# Fitting a nanobody to the helices of an Hpt domain

How does a protein grip a surface where oily and charged side chains sit next to each other? Methionine, valine and phenylalanine favor burial, while glutamate and arginine are costly to take out of water without a polar partner. That is the problem posed by this largely helical site on an Hpt domain protein from Oceanospirillales.

Here is the target: MLNLESLHEMVGNDPDMVKELLGQFIETTQDDMRNLQDAIAAGNTRDVAGLAHRIKGSCFVVGASQLAEFADLLERDGREDNASRFDDLSSKIAAEFQQVLNAIDKLR

And here is our starting nanobody: QVQLAESGGGLVQAGGSLRLSCAASGRISDFFNMGWFRQAPGKERDFVAGILTITGYTYYADSVKGRFTITRDNYKNTLYLQMDSLKPEDTAVYYCKGILPLSGKLSFPVVWGQGTLVTVSS

In silico complex, binder last:
């Protein structure tokens, strides 16, 4: 689910700026998710926490609250050196990101 | 809670430069977004420039692209706006704005500064 209220707070109603920031969100989050898989495979819990933090922050641009919640849990687990849910949470993040992409596509 | 205070405004001739500062009472890394807005006499407050805190991505209103640069210093907890090639139409009160994330909530508290006046004479 998307909520573009924060995006409009950032740039007002300029449709070119809205499109620009949506594109930035997509590109950045795709990169972070790829790096997240590498960090999980390397067992690097600090990098997992940092990448989850980045994904959570990016979610606020589009108001993707469910994706942000999964990222928040993964960030907390990473800071606690707890890898037990990394595979589960990363799968939920990937699935929710696809839903966010579909919602953004319908707006364009 | 966190407060923002702008400074650096003043009178400058067209073609000149000014650098605005926005000092925060807390950590600017806690904002997910910061930016500058301006309000010219008799007009509504308009977006000028913004920065996404996590990525460092900066974005600008078309009217200021190439002339204004937004930057930040996390050690000084200060947001900056470098304004070059100033025009009389840039005359306005400039406001610093920050958007804070709330853990577990959808609402995004907005913090505004009190404003600093920039006057560009022809």

Every structure and binding outcome here is computed, and none is measured. Numbering runs sequentially along each chain, without an antibody scheme. Mutations are always in the binder, and each variant is built from and compared with the incumbent, the best design so far.

At the start, the binder's F32 and N33 in CDR1 rest on target M10. In CDR2, Y57 and Y59 share target L21. In CDR3, K97 forms a salt bridge with target E9, and F108 lies against target S6 and F60.

## 1. Positions 33, 54 and 57

We begin with N to D at position 33, I to V at 54 and Y to F at 57. Due to these mutations, the predicted interaction is undermined, so the incumbent stays.

F57 keeps the ring's packing but lacks the hydroxyl that hydrogen-bonds to target E20. The shorter V54 loses target H53. D33 still touches target M10, while K97 loses its salt bridge. Any of these could contribute.

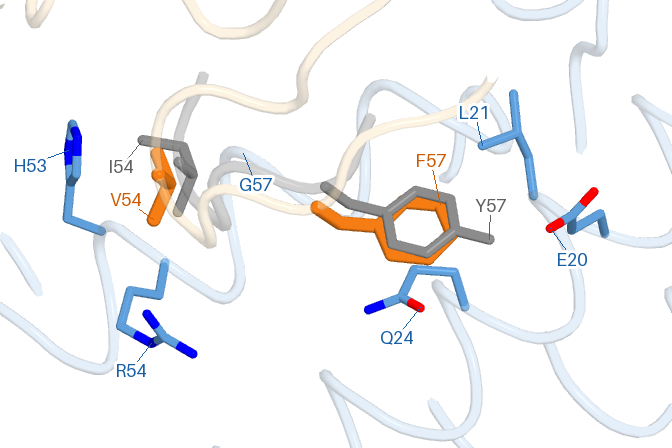
Y to F at 57 and I to V at 54 near target E20, L21, Q24, H53 and R54, with old side chains gray, new ones orange and target residues blue. Dashes in these pictures mark polar contacts in a single prediction; the text goes by what most predictions agree on, which may be fewer bonds.

## 2. Positions 54, 57 and 59

Next come I to V at position 54, Y to L at 57 and Y to K at 59. The thing to know about this set is that it greatly weakens the predicted interaction, and we discard it.

The model cannot place this variant reliably, so we have no new contacts to read. Plausibly, removing both CDR2 rings and offering a charge to target V11, M17 and L21 leaves that oily patch poorly covered.

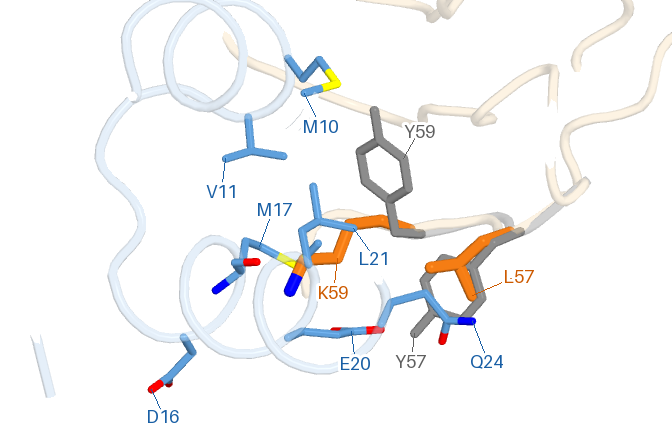
Y to K at 59 and Y to L at 57, laid onto the incumbent's pose near target V11, M17, E20 and L21.

## 3. Positions 32, 99 and 108

Now take F to W at position 32, I to V at 99 and F to W at 108. In this variant, the modelled interaction is weakened, and the incumbent stands.

All three positions now touch target F60, giving up their contacts with target S6, E9 and M10. The pose shifts, and binder D62 approaches target D14, a like charge. The larger rings may not fit the original arrangement.

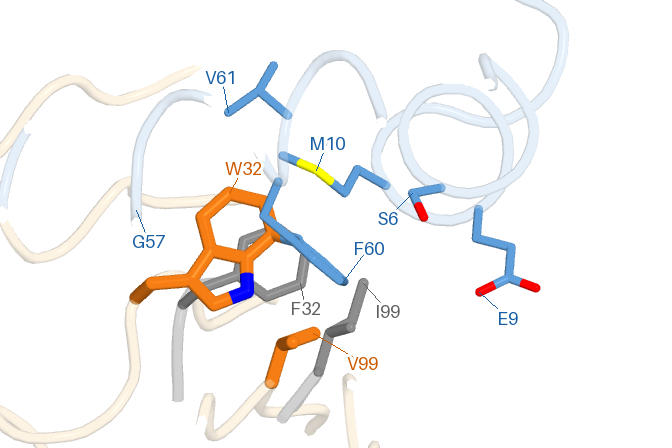
F to W at 32 and I to V at 99 near target S6, E9, M10, G57 and F60.

## 4. Position 99

Consider I to L at position 99, alone. The predicted effect is favorable, and this becomes the incumbent.

The CDR3 side chain keeps target E9 and lets go of M10, while binder L106 gains target F60 and A64. Leucine is isoleucine's size but branches farther from the backbone, which may let the loop settle more snugly.

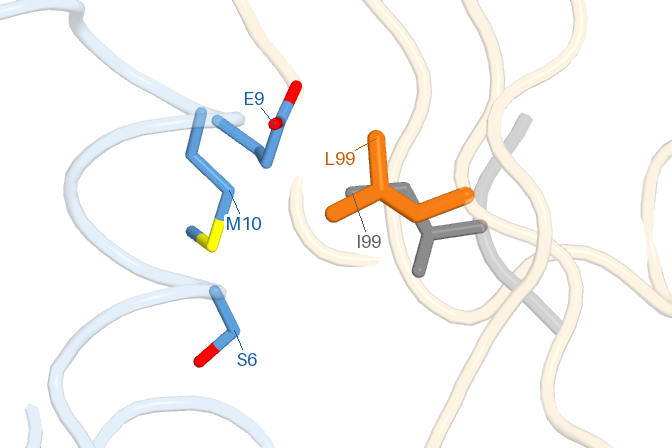
I to L at 99 near target S6, E9 and M10.

## 5. Positions 56, 105 and 108

Here we have G to D at position 56, K to G at 105 and F to Y at 108. Due to this combination, the computed interaction is reinforced, and all three carry forward.

Y108 still rests on target S6, and its ring now carries a hydroxyl, with a new hydrogen bond to that residue's backbone. Binder I54 also gains a backbone hydrogen bond to target R54. Positions 56 and 105 have little contact before or after, but could affect loop shape, so we cannot credit tyrosine alone.

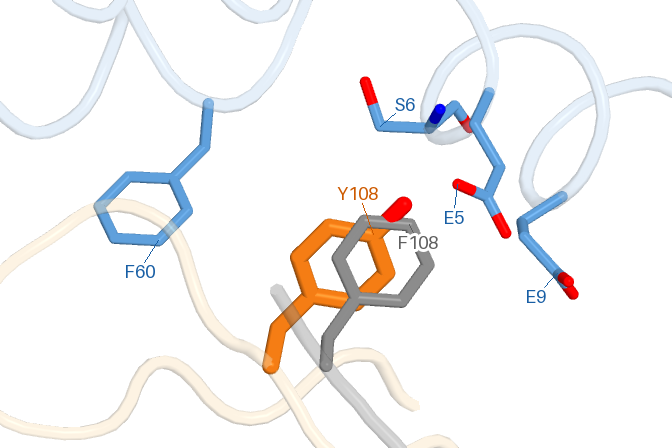
F to Y at 108 near target E5, S6, E9 and F60.

## 6. Position 107

What about S to K at position 107? This mutation leaves the predicted interaction essentially alone, so we keep serine.

Either residue only grazes target F60. The added charge presumably stays in water.

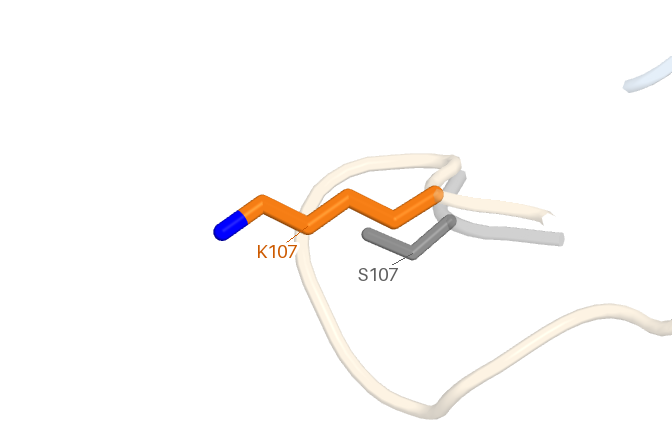
S to K at 107, with no target residue close enough to draw.

## 7. Positions 55, 57 and 102

We try T to P at position 55, Y to K at 57 and L to Y at 102. In this variant, the predicted interaction is sharply weakened, and we set it aside.

K57 makes a salt bridge to target E20 but abandons target L21. P55 still touches target T28, and position 102 remains off the interface. The pose shifts, costing the binder I54's backbone hydrogen bond and K97's salt bridge. A new charge pair apparently cannot repay those losses.

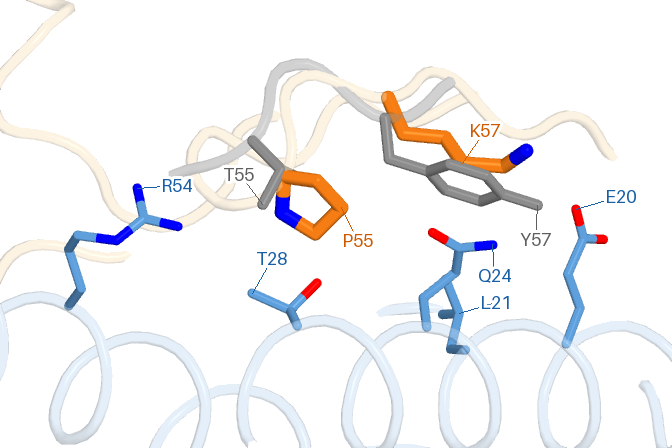
Y to K at 57 and T to P at 55 near target E20, L21, Q24, T28 and R54.

## 8. Position 107

Now S to T at position 107. The prediction is no real effect, and the incumbent remains.

Threonine skims target F60 just as serine does, so its extra methyl group seems to find nothing to fill.

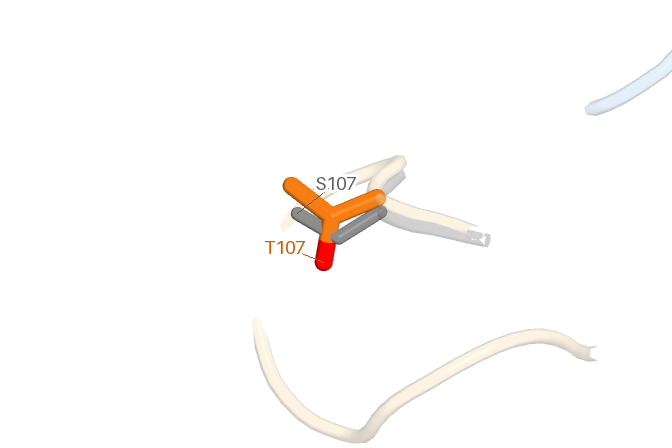
S to T at 107, with no target residue near enough to show.

## 9. Positions 32, 99 and 105

Take F to I at position 32, L to R at 99 and G to N at 105. Due to these mutations, the modelled interaction is undermined, and none is kept.

I32 holds target F60 and adds V61, while N105 has no stable contact. R99 trades packing on target E9 for a hydrogen bond to target S6. Binder K97 loses its salt bridge, perhaps disturbed by a second positive charge nearby, and I54 loses its backbone hydrogen bond.

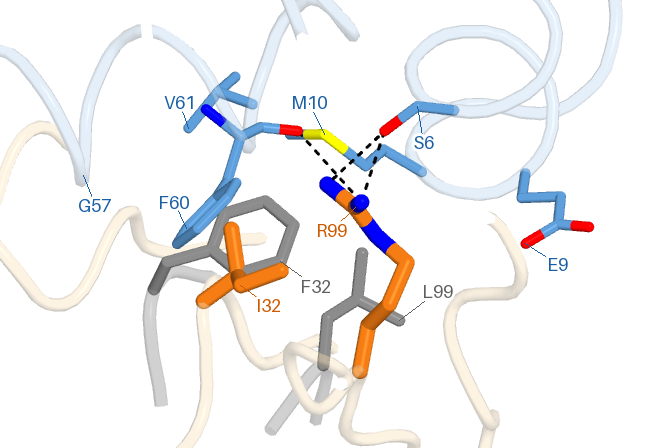
F to I at 32 and L to R at 99 near target S6, E9, F60 and V61.

## 10. Positions 57, 106 and 108

Next are Y to V at position 57, L to G at 106 and Y to N at 108. The thing to know is that together they weaken the predicted interaction, so the incumbent holds.

V57 reaches only target Q24. Glycine gives up leucine's whole footprint on target F60, G63, A64, S65 and A68. N108 hydrogen-bonds to target S6 but no longer packs there. Lost surface coverage is the likely cost.

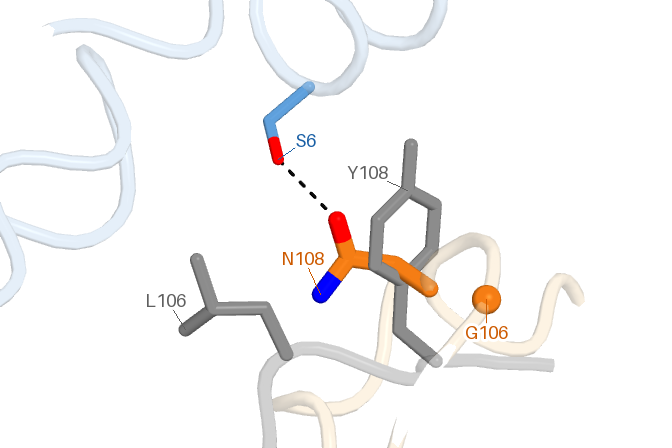
L to G at 106 and Y to N at 108 near target S6, with the old binder laid onto the new pose.

## 11. Positions 34, 100 and 109

We turn to M to L at position 34, L to R at 100 and P to S at 109. In this variant, the computed interaction is strengthened, making it our incumbent.

None of these CDR1 and CDR3 residues touches the target consistently, before or after. Elsewhere, binder L52 picks up target V61, and L106 adds target C59. The loops may sit differently, but the contacts do not tell us why.

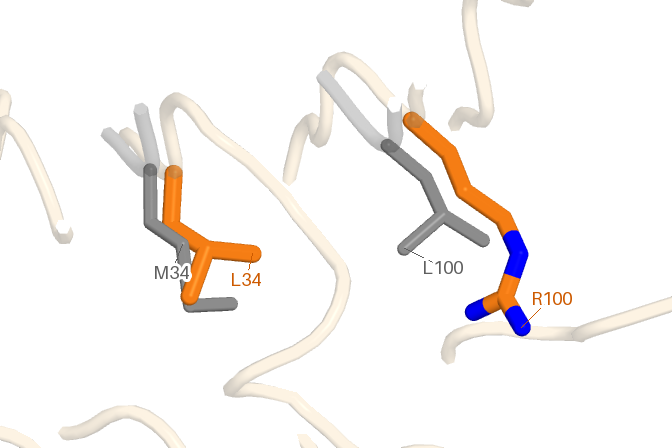
M to L at 34 and L to R at 100, with no target residue within drawing range.

## 12. Positions 59, 106 and 108

Consider Y to H at position 59, L to V at 106 and Y to F at 108. The predicted net effect is negligible, and we keep the incumbent.

H59 loses target V11, and V106 loses target A64 and A68. F108 gives up the hydrogen bond but spreads across target E5, S6 and E9. That broader packing may offset the losses.

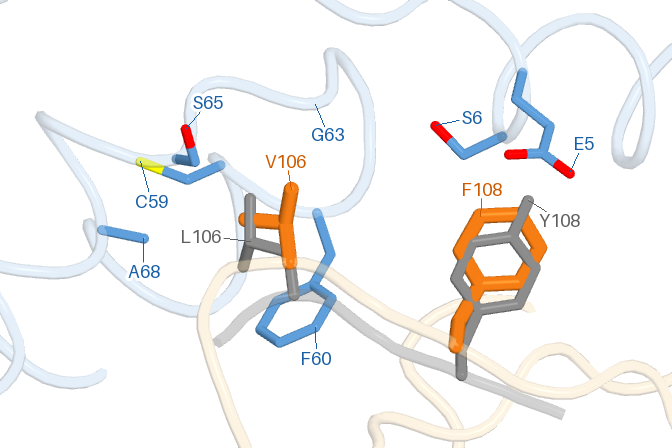
L to V at 106 and Y to F at 108 near target E5, S6, C59, F60 and S65.

## 13. Position 59

Now Y to P at position 59, alone. With this mutation, the predicted interaction is largely undisturbed, and tyrosine stays.

Proline retains target L21 but loses V11 and M17. Binder Y57 slips off target L21, while framework F47 gains target M10. Evidently an aromatic ring at 59 is dispensable in this setting.

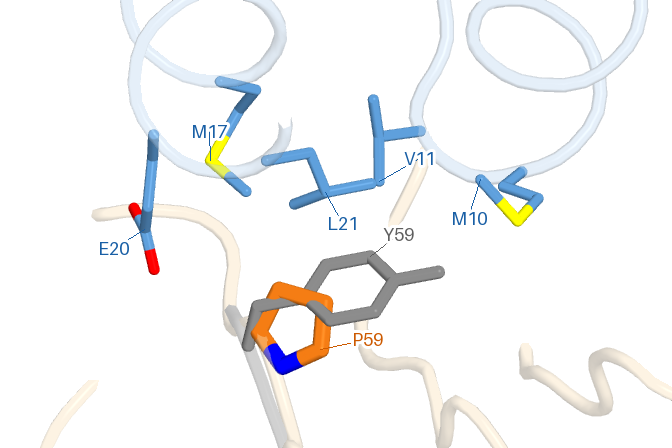
Y to P at 59 near target M10, V11, M17 and L21.

## 14. Positions 57, 101 and 108

Here are Y to S at position 57, P to N at 101 and Y to Q at 108. This set greatly weakens the modelled interaction, and we leave it behind.

S57 hydrogen-bonds to target Q24 and Q108 to target S6, but the packing of both rings is gone. N101 touches target F60, as proline does. Hydrogen bonds alone seem a poor substitute for aromatic surface.

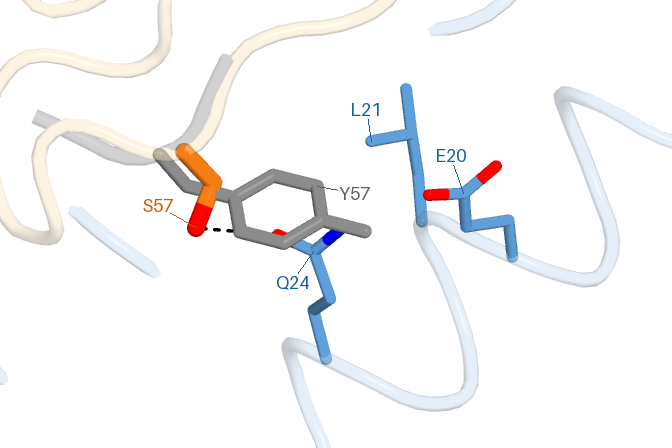
Y to S at 57 near target E20, L21 and Q24.

## 15. Positions 32, 59 and 107

Take F to W at position 32, Y to G at 59 and S to E at 107. In this variant, the predicted interaction is much weakened, so the incumbent continues.

W32 keeps target F60 but exchanges S6 for K56 and G57. G59 only brushes target M17, and E107 makes no lasting contact. Binder Y108 loses its hydrogen bond, and D62 again nears target D14. Added bulk in one place and a gap in another may unseat the binder.

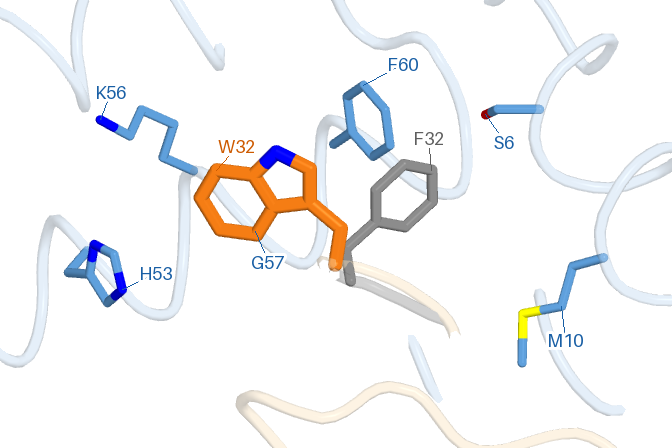
F to W at 32 near target S6, K56, G57 and F60.

## 16. Positions 33, 99 and 107

Next, N to R at position 33, L to K at 99 and S to D at 107. The predicted effect is strongly unfavorable, and none carries forward.

R33 stays on target M10, and D107 is clear of the target. K99 leaves target E9 despite its opposite charge, and binder K97 loses its packing and backbone hydrogen bond there. Clustered positive charges may be responsible, though binder D62 also approaches target D14.

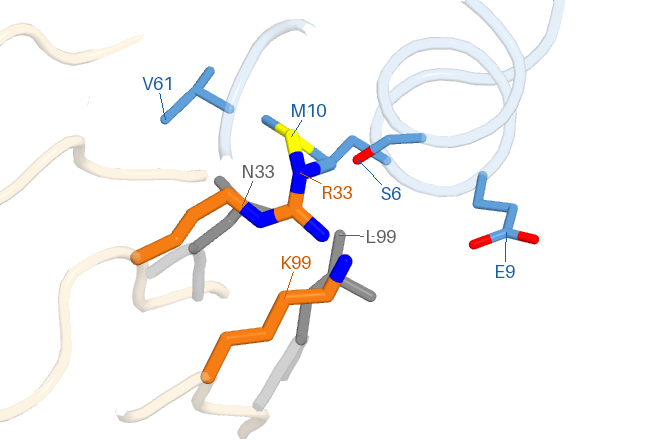
N to R at 33 and L to K at 99 near target S6, E9, M10 and V61.

## 17. Position 106

Try L to M at position 106. Under this mutation, the computed interaction is about the same, and we retain leucine.

Methionine covers the same target residues: C59, F60, G63, A64, S65 and A68. This patch appears to accept either nonpolar shape.

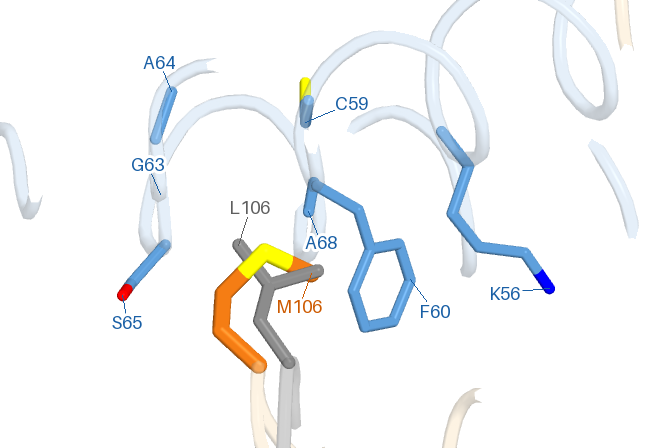
L to M at 106 near target C59, F60, G63, A64, S65 and A68.

## 18. Positions 59, 105 and 108

We take Y to L at position 59, G to A at 105 and Y to L at 108. Together they weaken the predicted interaction, and the incumbent stays.

L59 keeps only target L21, and L108 touches target S6 without a hydrogen bond. A105 now presses on target F60, while binder L106 loses target C59 and F60. Since proline is tolerated at 59 with similar contacts, the CDR3 mutations are the likelier cause.

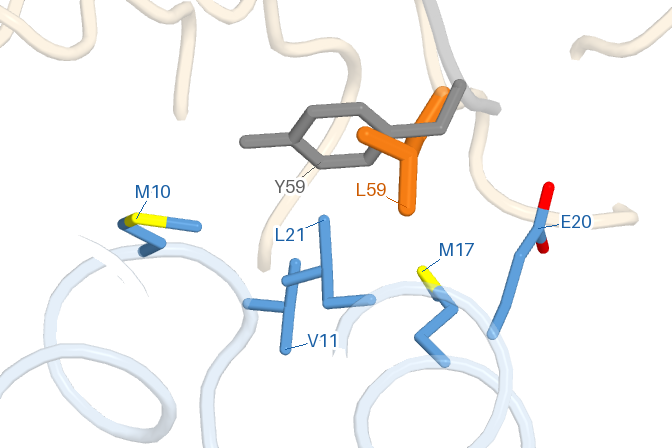
Y to L at 59 near target V11, M17 and L21.

## What this target wants

The best design overall is variant 11, with a confidently modelled interface and predicted binding far better than the start's. It carries L34, D56, L99, R100, G105, Y108 and S109.

Its sequence is: QVQLAESGGGLVQAGGSLRLSCAASGRISDFFNLGWFRQAPGKERDFVAGILTITDYTYYADSVKGRFTITRDNYKNTLYLQMDSLKPEDTAVYYCKGLRPLSGGLSYSVVWGQGTLVTVSS

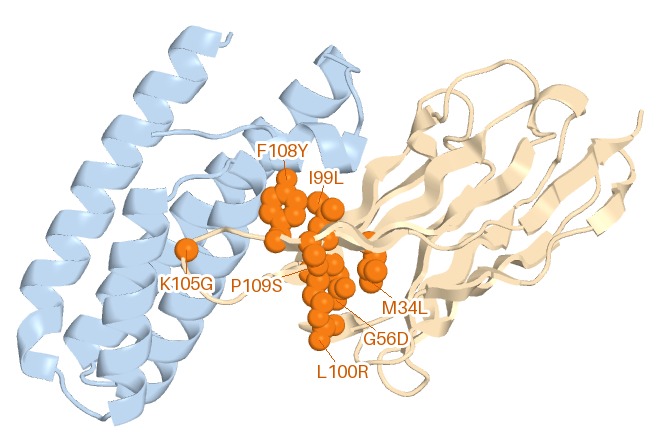
The final complex, with the target pale blue, the binder pale orange and side chains that differ from the start as orange spheres.

The predictions favor tyrosine at binder position 57, packing on target L21 and Q24 while hydrogen-bonding to E20. They favor phenylalanine at 32 against target F60, and tyrosine or phenylalanine at 108 against target S6. These preferences come from grouped mutations, so each is an inference.

At target E9, they favor the binder's K97, never itself mutated, beside leucine at 99, which improves on isoleucine by itself. Position 106 suits a nonpolar side chain such as leucine or methionine, spanning the patch from target C59 to A68. Position 59 is more forgiving, and 107 accepts serine, threonine or lysine.

The predictions argue against tryptophan at 32, positive charge at 99, trading the rings at 57 and 108 for smaller polar groups, and poses that bring binder D62 toward target D14. Above all, they favor polar contacts that come with close packing.